# Mutating a minibinder against a BrnT family toxin

The target, a BrnT family toxin from Alphaproteobacteria: MDDRFDPAKDLANQKKHKLSLAFGDRIFEDDNHLILPTIRIEDEEDRYKVVGVVGEKLFTGVFVWRDDLPRFISVRRSNKGEERAYHSAC

The starting design, a helical minibinder of 87 residues: SSKEAKKLADAIGEIINAMEAFQAKEPSPKELEKGLEKFEKMLKNAIKKILPGISPEVLDNFFGDLDGFTFDEFLRLLKRLERLLKQ

Structure prediction before any mutation:
Amino acid sequence: MDDRFDPAKDLANQKKHKLSLAFGDRIFEDDNHLILPTIRIEDEEDRYKVVGVVGEKLFTGVFVWRDDLPRFISVRRSNKGEERAYHSAC
Amino acid sequence: SSKEAKKLADAIGEIINAMEAFQAKEPSPKELEKGLEKFEKMLKNAIKKILPGISPEVLDNFFGDLDGFTFDEFLRLLKRLERLLKQ
Repeated sequence: MDDRFDPAKDLANQKKHKLSLAFGDRIFEDDNHLILPTIRIEDEEDRYKVVGVVGEKLFTGVFVWRDDLPRFISVRRSNKGEERAYHSAC
Repeated sequence: SSKEAKKLADAIGEIINAMEAFQAKEPSPKELEKGLEKFEKMLKNAIKKILPGISPEVLDNFFGDLDGFTFDEFLRLLKRLERLLKQ
């Protein structure tokens, strides 16, 4: 266990979405995962979303790249727009 | 339209002012979290009122992208949006 995730954000994500931030690693295991840019805050690192299937459901992780590894900020079920993008890419 | 952009910029400016007043009261981390939820809802309601034809999918996508934002990150985003809408 390292400092890949902010403990406060991890706790908040579990409270809000019933998922740990570490669950985001499973989204990347989908060979068909889709990486999209997302909202950029000026003077901050670019944020991305990964959309992928875990089990039979689509999930989205919001992350920044740290040393070529994802540092998740949020992990949740995908919304309709993200699902549409995922299926359109397949 | 230019008219809708101005209305939205004005509404965002009001939300920015409210957020800064809230922050000046030195709220706790829990209070900041609850306040952030309130101000995000205020923005969502303002967008629905000013742009009533906006796709629910577009709105859901935008607010889904804000998931995990801190109070300060959201405040900075609103300031950027206000600037862009005033161009």

The site has a hydrophobic patch, target I39 and I41, and many basic side chains, including target K9, K15, K16, R47, K49, R76 and R84. The starting binder meets it with helices 3 and 4 and the loop between them. Binder F62, L66, F69 and L77 gather around target I39, while binder E57, D65, D67 and E73 form salt bridges with target R84, K49, K16 and R47, respectively.

All structures and changes in binding described here are computed, not measured. Each mutant is compared with its parent, the best design up to that point.

## K7R

Binder K7, in helix 1, has no lasting contact with the target. With arginine in its place, the prediction is about the same as for the parent. R7 makes no steady contact either, and exchanging one positive side chain for another away from the interface probably changes little that the target can sense. The parent stays.

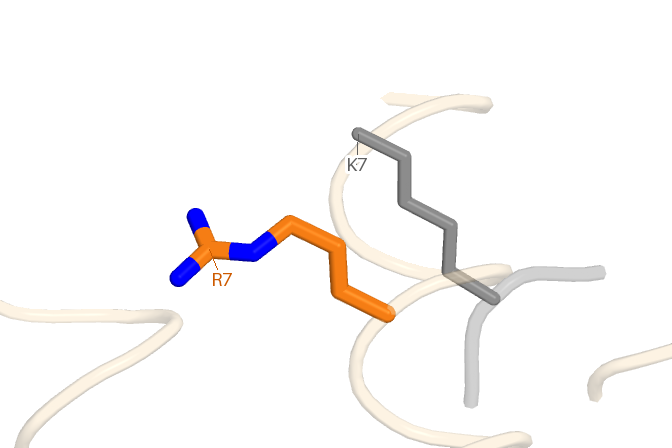
Binder K7R, with the old side chain gray and the new one orange; target residues, blue in close-ups, are too distant to appear here. These views use one predicted model apiece and draw its polar contacts as dashes; the description keeps to bonds found in a majority of the models.

## G68T

Binder G68, in the loop between helices 3 and 4, grazes target K9 and I73. Compared with the parent, G68T produces looser predicted binding. The mutant has no reliable placement on the target, so its contacts cannot be read. Glycine fits tight spaces and adopts backbone angles that a branched threonine resists, and either property could matter here. G68 is retained.

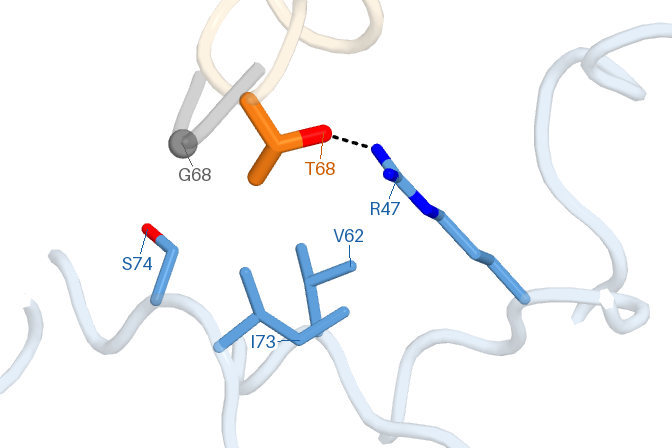
Binder G68T with target R47, V62, I73 and S74.

## A11E+L66I

Binder A11, in helix 1, makes no steady target contact, while L66, in helix 3, rests against target I39. In the modelled complex, A11E+L66I binds more favorably than the parent. E11 remains out of contact and I66 only brushes target I39, so the contacts do not explain the gain. Neither mutation can be credited alone, and both pass into the new parent.

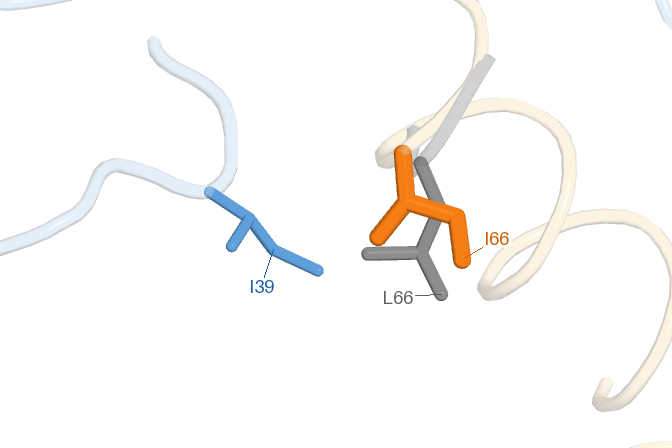
Binder L66I beside target I39.

## E33L+F62I

Binder E33, in helix 2, lightly touches target A12, and F62, in helix 3, lies against target I39. E33L+F62I is predicted neither to help nor to hurt binding appreciably. L33 settles onto target A12, but the smaller I62 hardly reaches target I39, and binder R76 loses its contact with target I41. Packing gained in one place may offset packing lost in another. The parent is unchanged.

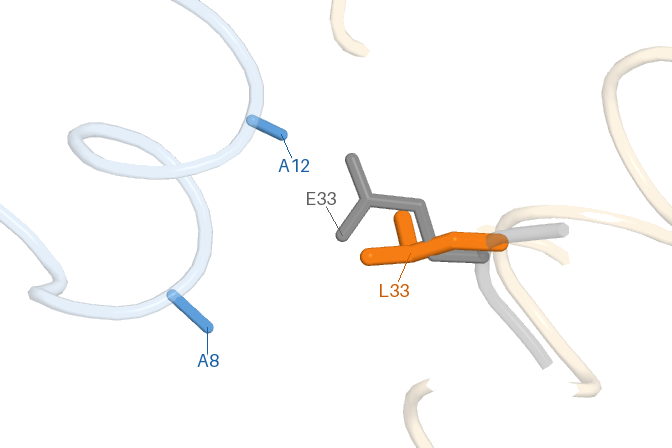
Binder E33L with target A8 and A12.

## I66Q+D67K

Binder I66 skims target I39. Its loop neighbor D67 forms a salt bridge with target K16 and hydrogen bonds with target H17 and S74. Against the parent, I66Q+D67K is predicted to be far worse, and no dependable bound arrangement emerges. Lysine puts a positive charge where target K16 had an acidic partner, and it cannot accept hydrogen bonds as aspartate does. That is a plausible cause, although I66Q may contribute. Both are discarded.

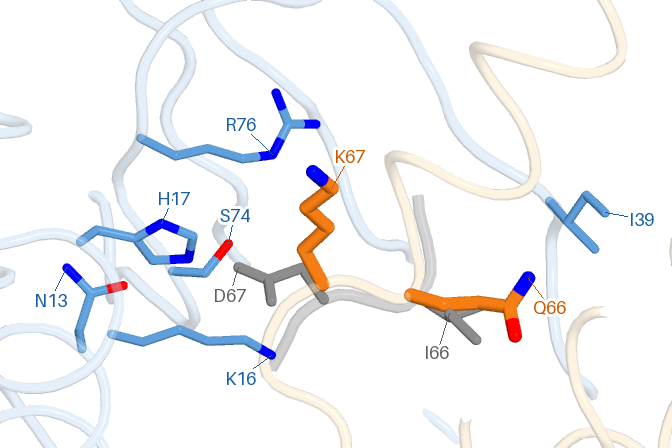
Binder I66Q+D67K with target N13, K16, H17, I39, S74 and R76.

## E57D+D67S

Binder E57, in helix 3, pairs with target R84, while D67 engages target K16, H17 and S74. Relative to the parent, E57D+D67S gives much looser computed binding. The placement is again too uncertain to interpret. Aspartate keeps the charge at 57 but shortens its reach, and serine removes the charge at 67, so two salt bridges may suffer together. Neither mutation is kept.

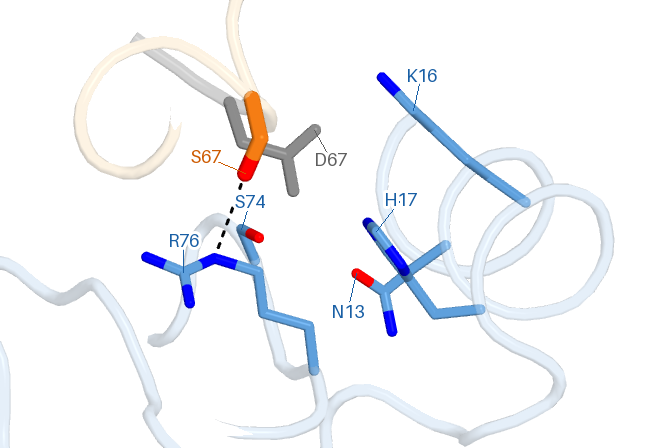
Binder D67S with target N13, K16, H17, S74 and R76.

## K34D+E37M

Binder K34 and E37 sit about a turn apart on helix 2, neither in steady contact with the target. The K34D+E37M variant is modelled to bind more favorably than the parent.

D34 forms a salt bridge with target K15, and M37 lies across target A12, K15 and K16. Binder E33 also gains contacts with target A8 and K9, including a salt bridge to the latter. Lysine offers both a charged tip and a hydrocarbon stem, so an acid and a flexible hydrophobic residue can each suit this target helix. Together they appear to recruit helix 2 into the interface, and this mutant becomes the parent.

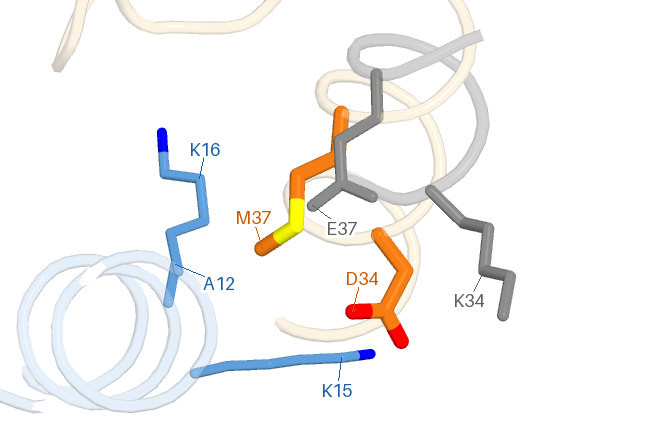
Binder K34D+E37M with target A12, K15 and K16.

## E33I

Binder E33 now lies against target A8, K9 and A12 and pairs with the charge of K9. E33I has little net effect on predicted binding.

I33 contacts target L11 and A12. Binder G68 and F69 lose their backbone hydrogen bonds to target K9, and F69 leaves target I39. Meanwhile, binder D65 gains contact with target T38 and a hydrogen bond to the I39 backbone, and binder D67 meets target H17. These exchanges seem to balance, and the parent keeps E33.

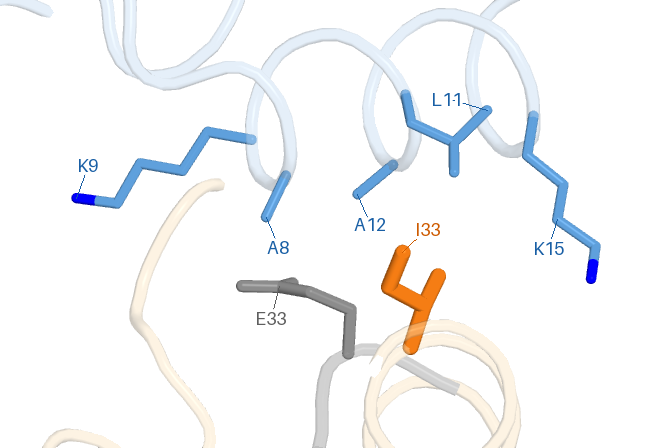
Binder E33I with target A8, K9, L11, A12 and K15.

## M37K

Binder M37 covers target A12, K15 and K16. For M37K versus the parent, the prediction is far worse. K37 finds no stable contact, and binder E33 loses its hold on target A8 and K9. A new salt bridge from binder R83 to target E42 does not compensate. The likely problem is lost hydrophobic packing combined with repulsion from the target's lysines. M37 stays.

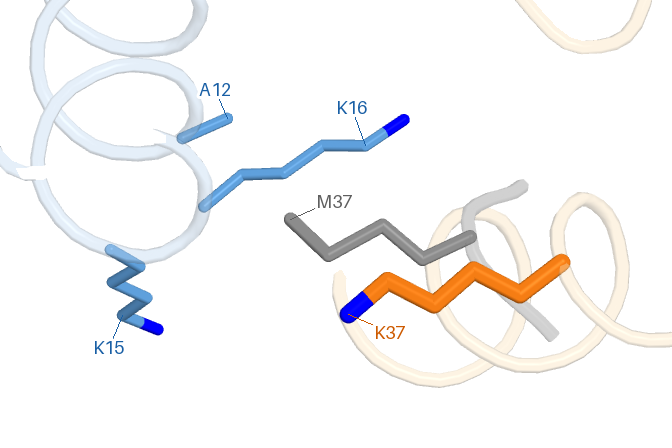
Binder M37K with target A12, K15 and K16.

## E33I+F69L

Binder E33 contacts target A8, K9 and A12. Binder F69 rests on target I39 and I41, with a backbone hydrogen bond to target K9. Compared with the parent, E33I+F69L produces roughly equivalent predicted binding. I33 sits against target A12, and L69 against target I41 and R47. Leucine apparently supplies enough hydrophobic surface to stand in for the ring, at least alongside I33. The pair is not carried forward.

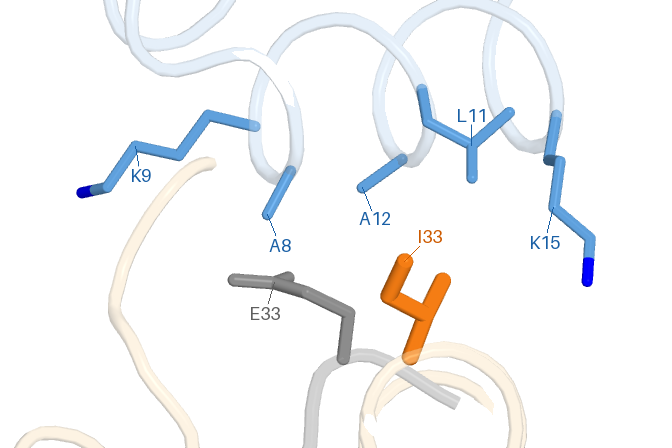
Binder E33I, from E33I+F69L, with target A8, K9, L11, A12 and K15.

## E33Y+G68E

Both binder residues engage target K9, E33 through a salt bridge and G68 through a backbone hydrogen bond. In the computed complex, E33Y+G68E binds far less favorably than the parent.

Y33 only grazes target K16. E68 hydrogen-bonds to target S74 and presses against it, while binder D67 loses its packing there. The binder's D34 salt bridge and F69 backbone hydrogen bond also disappear, though helix 3 gains contacts with target N79, G81 and R84. A side chain at 68 may shift the binder, which would fit G68T, but the tyrosine's share is unresolved. Both are dropped.

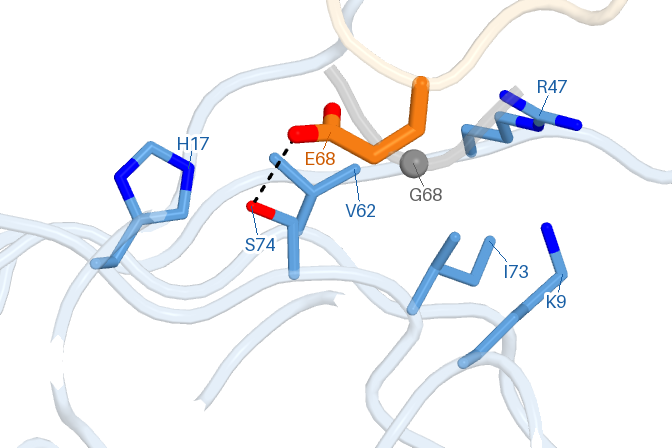
Binder G68E with target K9, H17, R47, V62, I73 and S74.

## G64Y

Binder G64, in helix 3, makes a backbone hydrogen bond to target R76. G64Y is predicted to hurt binding severely. Yet Y64 keeps that bond and lies against target R76 and N79, and binder N61 gains a hydrogen bond to N79, while the binder's own R76 leaves target I41. These contacts do not explain so large a loss. Accommodating the bulky ring may impose strain. The parent retains glycine.

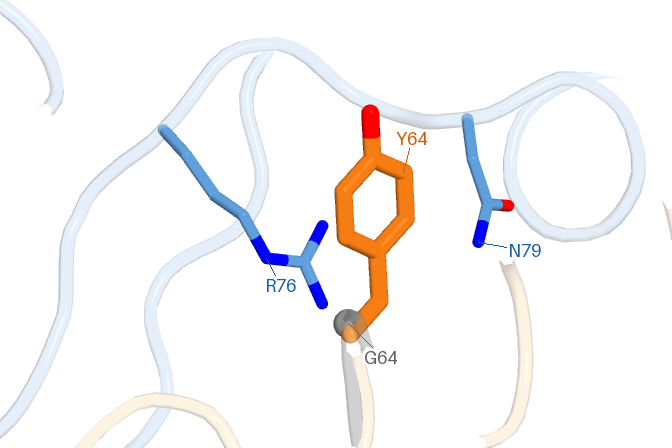
Binder G64Y with target R76 and N79.

## P29L

Binder P29, early in helix 2, makes glancing contact with target A8. Set against the parent, P29L is predicted to be worse. L29 touches A8 just as lightly, but binder E33 no longer rests on target A8, K9 and A12. Proline's rigid backbone may help position this end of the helix, so P29's value could be indirect. It is kept.

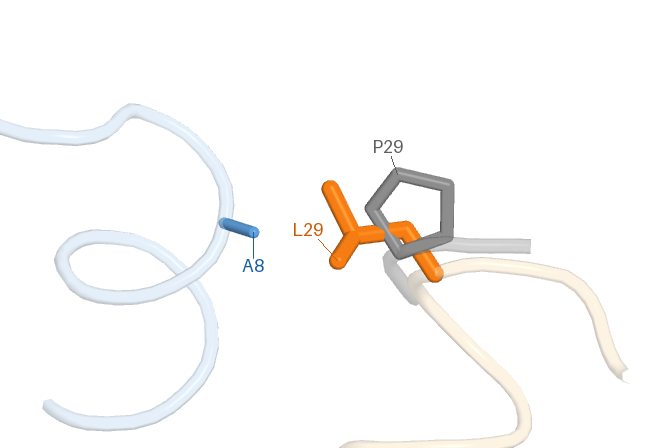
Binder P29L beside target A8.

## M37Q+D67M

Binder M37 lies over target A12, K15 and K16, and binder D67 makes polar contacts with target K16, H17 and S74. Compared with the parent, M37Q+D67M yields much looser predicted binding, with no trustworthy docked structure. A hydrophobic contact becomes polar and a charged one becomes hydrophobic, so either mismatch could be responsible. The parent stands.

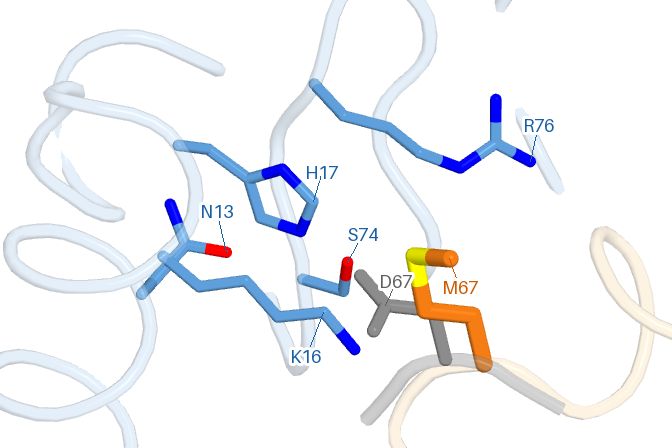
Binder D67M with target N13, K16, H17, S74 and R76.

## E33R+E73H

Binder E33 pairs with target K9. Binder E73, in helix 4, pairs with target R47 and contacts target I41 and the like-charged E44. E33R+E73H is modelled to bind far less favorably than the parent. R33 has no steady contact, H73 retains only target I41, and the binder's loop loses its backbone hydrogen bonds to target K9. Repulsion between R33 and that lysine is plausible, but H73 also gives up a salt bridge, and the effects cannot be separated. Neither is adopted.

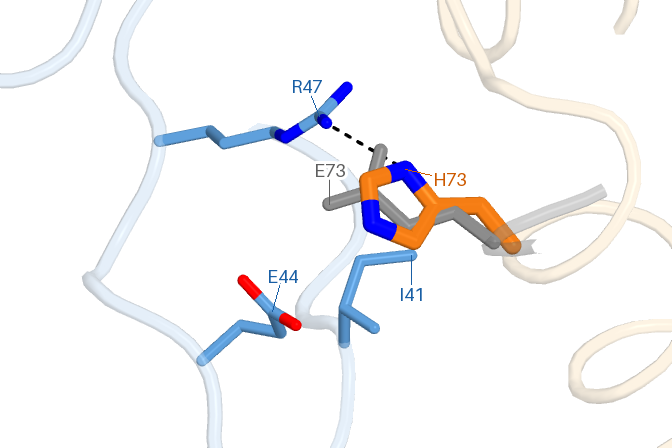
Binder E73H with target I41, E44 and R47.

## E73R

Binder E73 lies by target I41, between the opposite charges of target E44 and R47. E73R is expected to leave binding about where it was. R73 forms a salt bridge with target E44 and now has target R47 as its like-charged neighbor. Each charge thus meets both attraction and repulsion, which probably explains why reversal is tolerated. E73 remains.

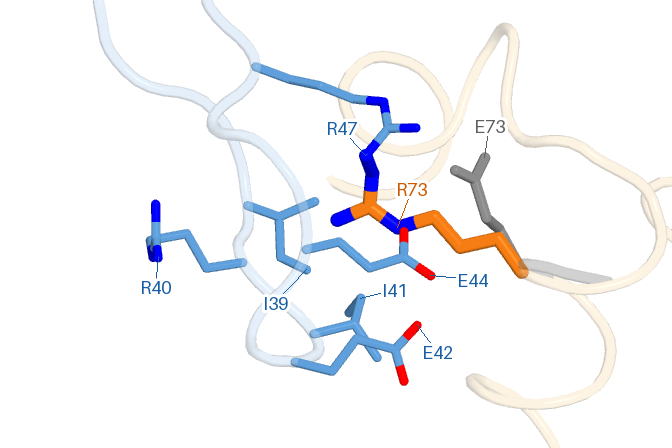
Binder E73R with target I39, R40, I41, E42, E44 and R47.

## K30E

Binder K30, a helical turn from D34, has no persistent target contact. With K30E, predicted binding is better than the parent's. E30 rests against target L11 and joins binder D34 in pairing with target K15. Replacing a positive charge with a negative one likely improves the match to this lysine-rich helix. The mutant becomes the parent.

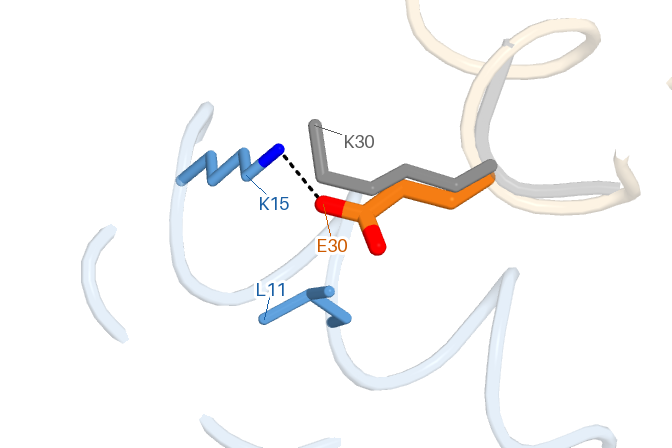
Binder K30E with target L11 and K15.

## R76H

Binder R76, in helix 4, only skims target I41 and E42. Compared with the parent, R76H produces about equivalent computed binding. H76 makes no steady contact, suggesting that the arginine contributes little in this parent. The mutation is not kept.

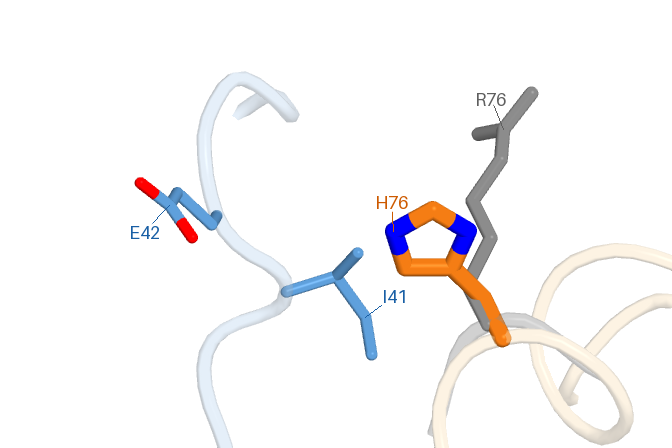
Binder R76H with target I41 and E42.

## The resulting design

The best design overall carries A11E+K30E+K34D+E37M+L66I. It is predicted to bind far better than the starting design, and its interface is modelled with confidence.

Its sequence: SSKEAKKLADEIGEIINAMEAFQAKEPSPEELEDGLMKFEKMLKNAIKKILPGISPEVLDNFFGDIDGFTFDEFLRLLKRLERLLKQ

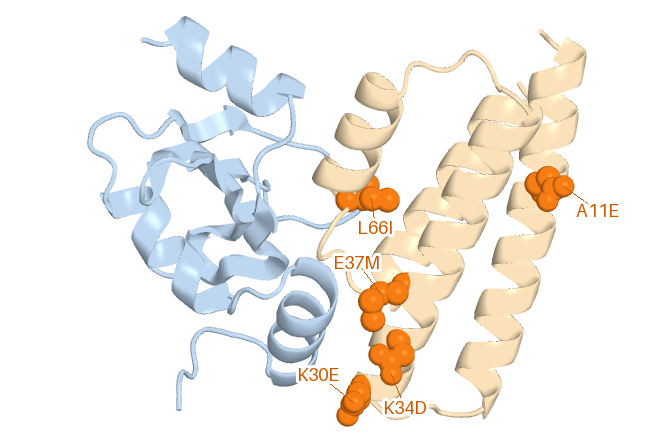
The whole final complex, with the target pale blue, the binder pale orange and the side chains that differ from the start as orange spheres.

## What this target wants from a binder

The predictions favor an acidic face on binder helix 2 with a hydrophobic residue set into it. In the final model, binder E30 and D34 pair with target K15, E33 with target K9, and E40 with target K16, against which binder M37 also rests. Binder position 33 tolerates isoleucine, while proline is favored over leucine at 29.

Around the binder's loop, they favor glycine at 64 and 68 and aspartate at 67, facing target K16, H17 and S74. Every mutant that replaces D67 fares far worse, though each carries another mutation too. Binder F69 covers target I39 and I41, and leucine appears acceptable there. Binder E57, D65 and E73 add salt bridges to target R84, K49 and R47, with position 73 also accepting arginine.

The predictions argue against positive charges facing the target's lysines and against bulky replacements for the two interface glycines, even when the larger side chain adds contacts.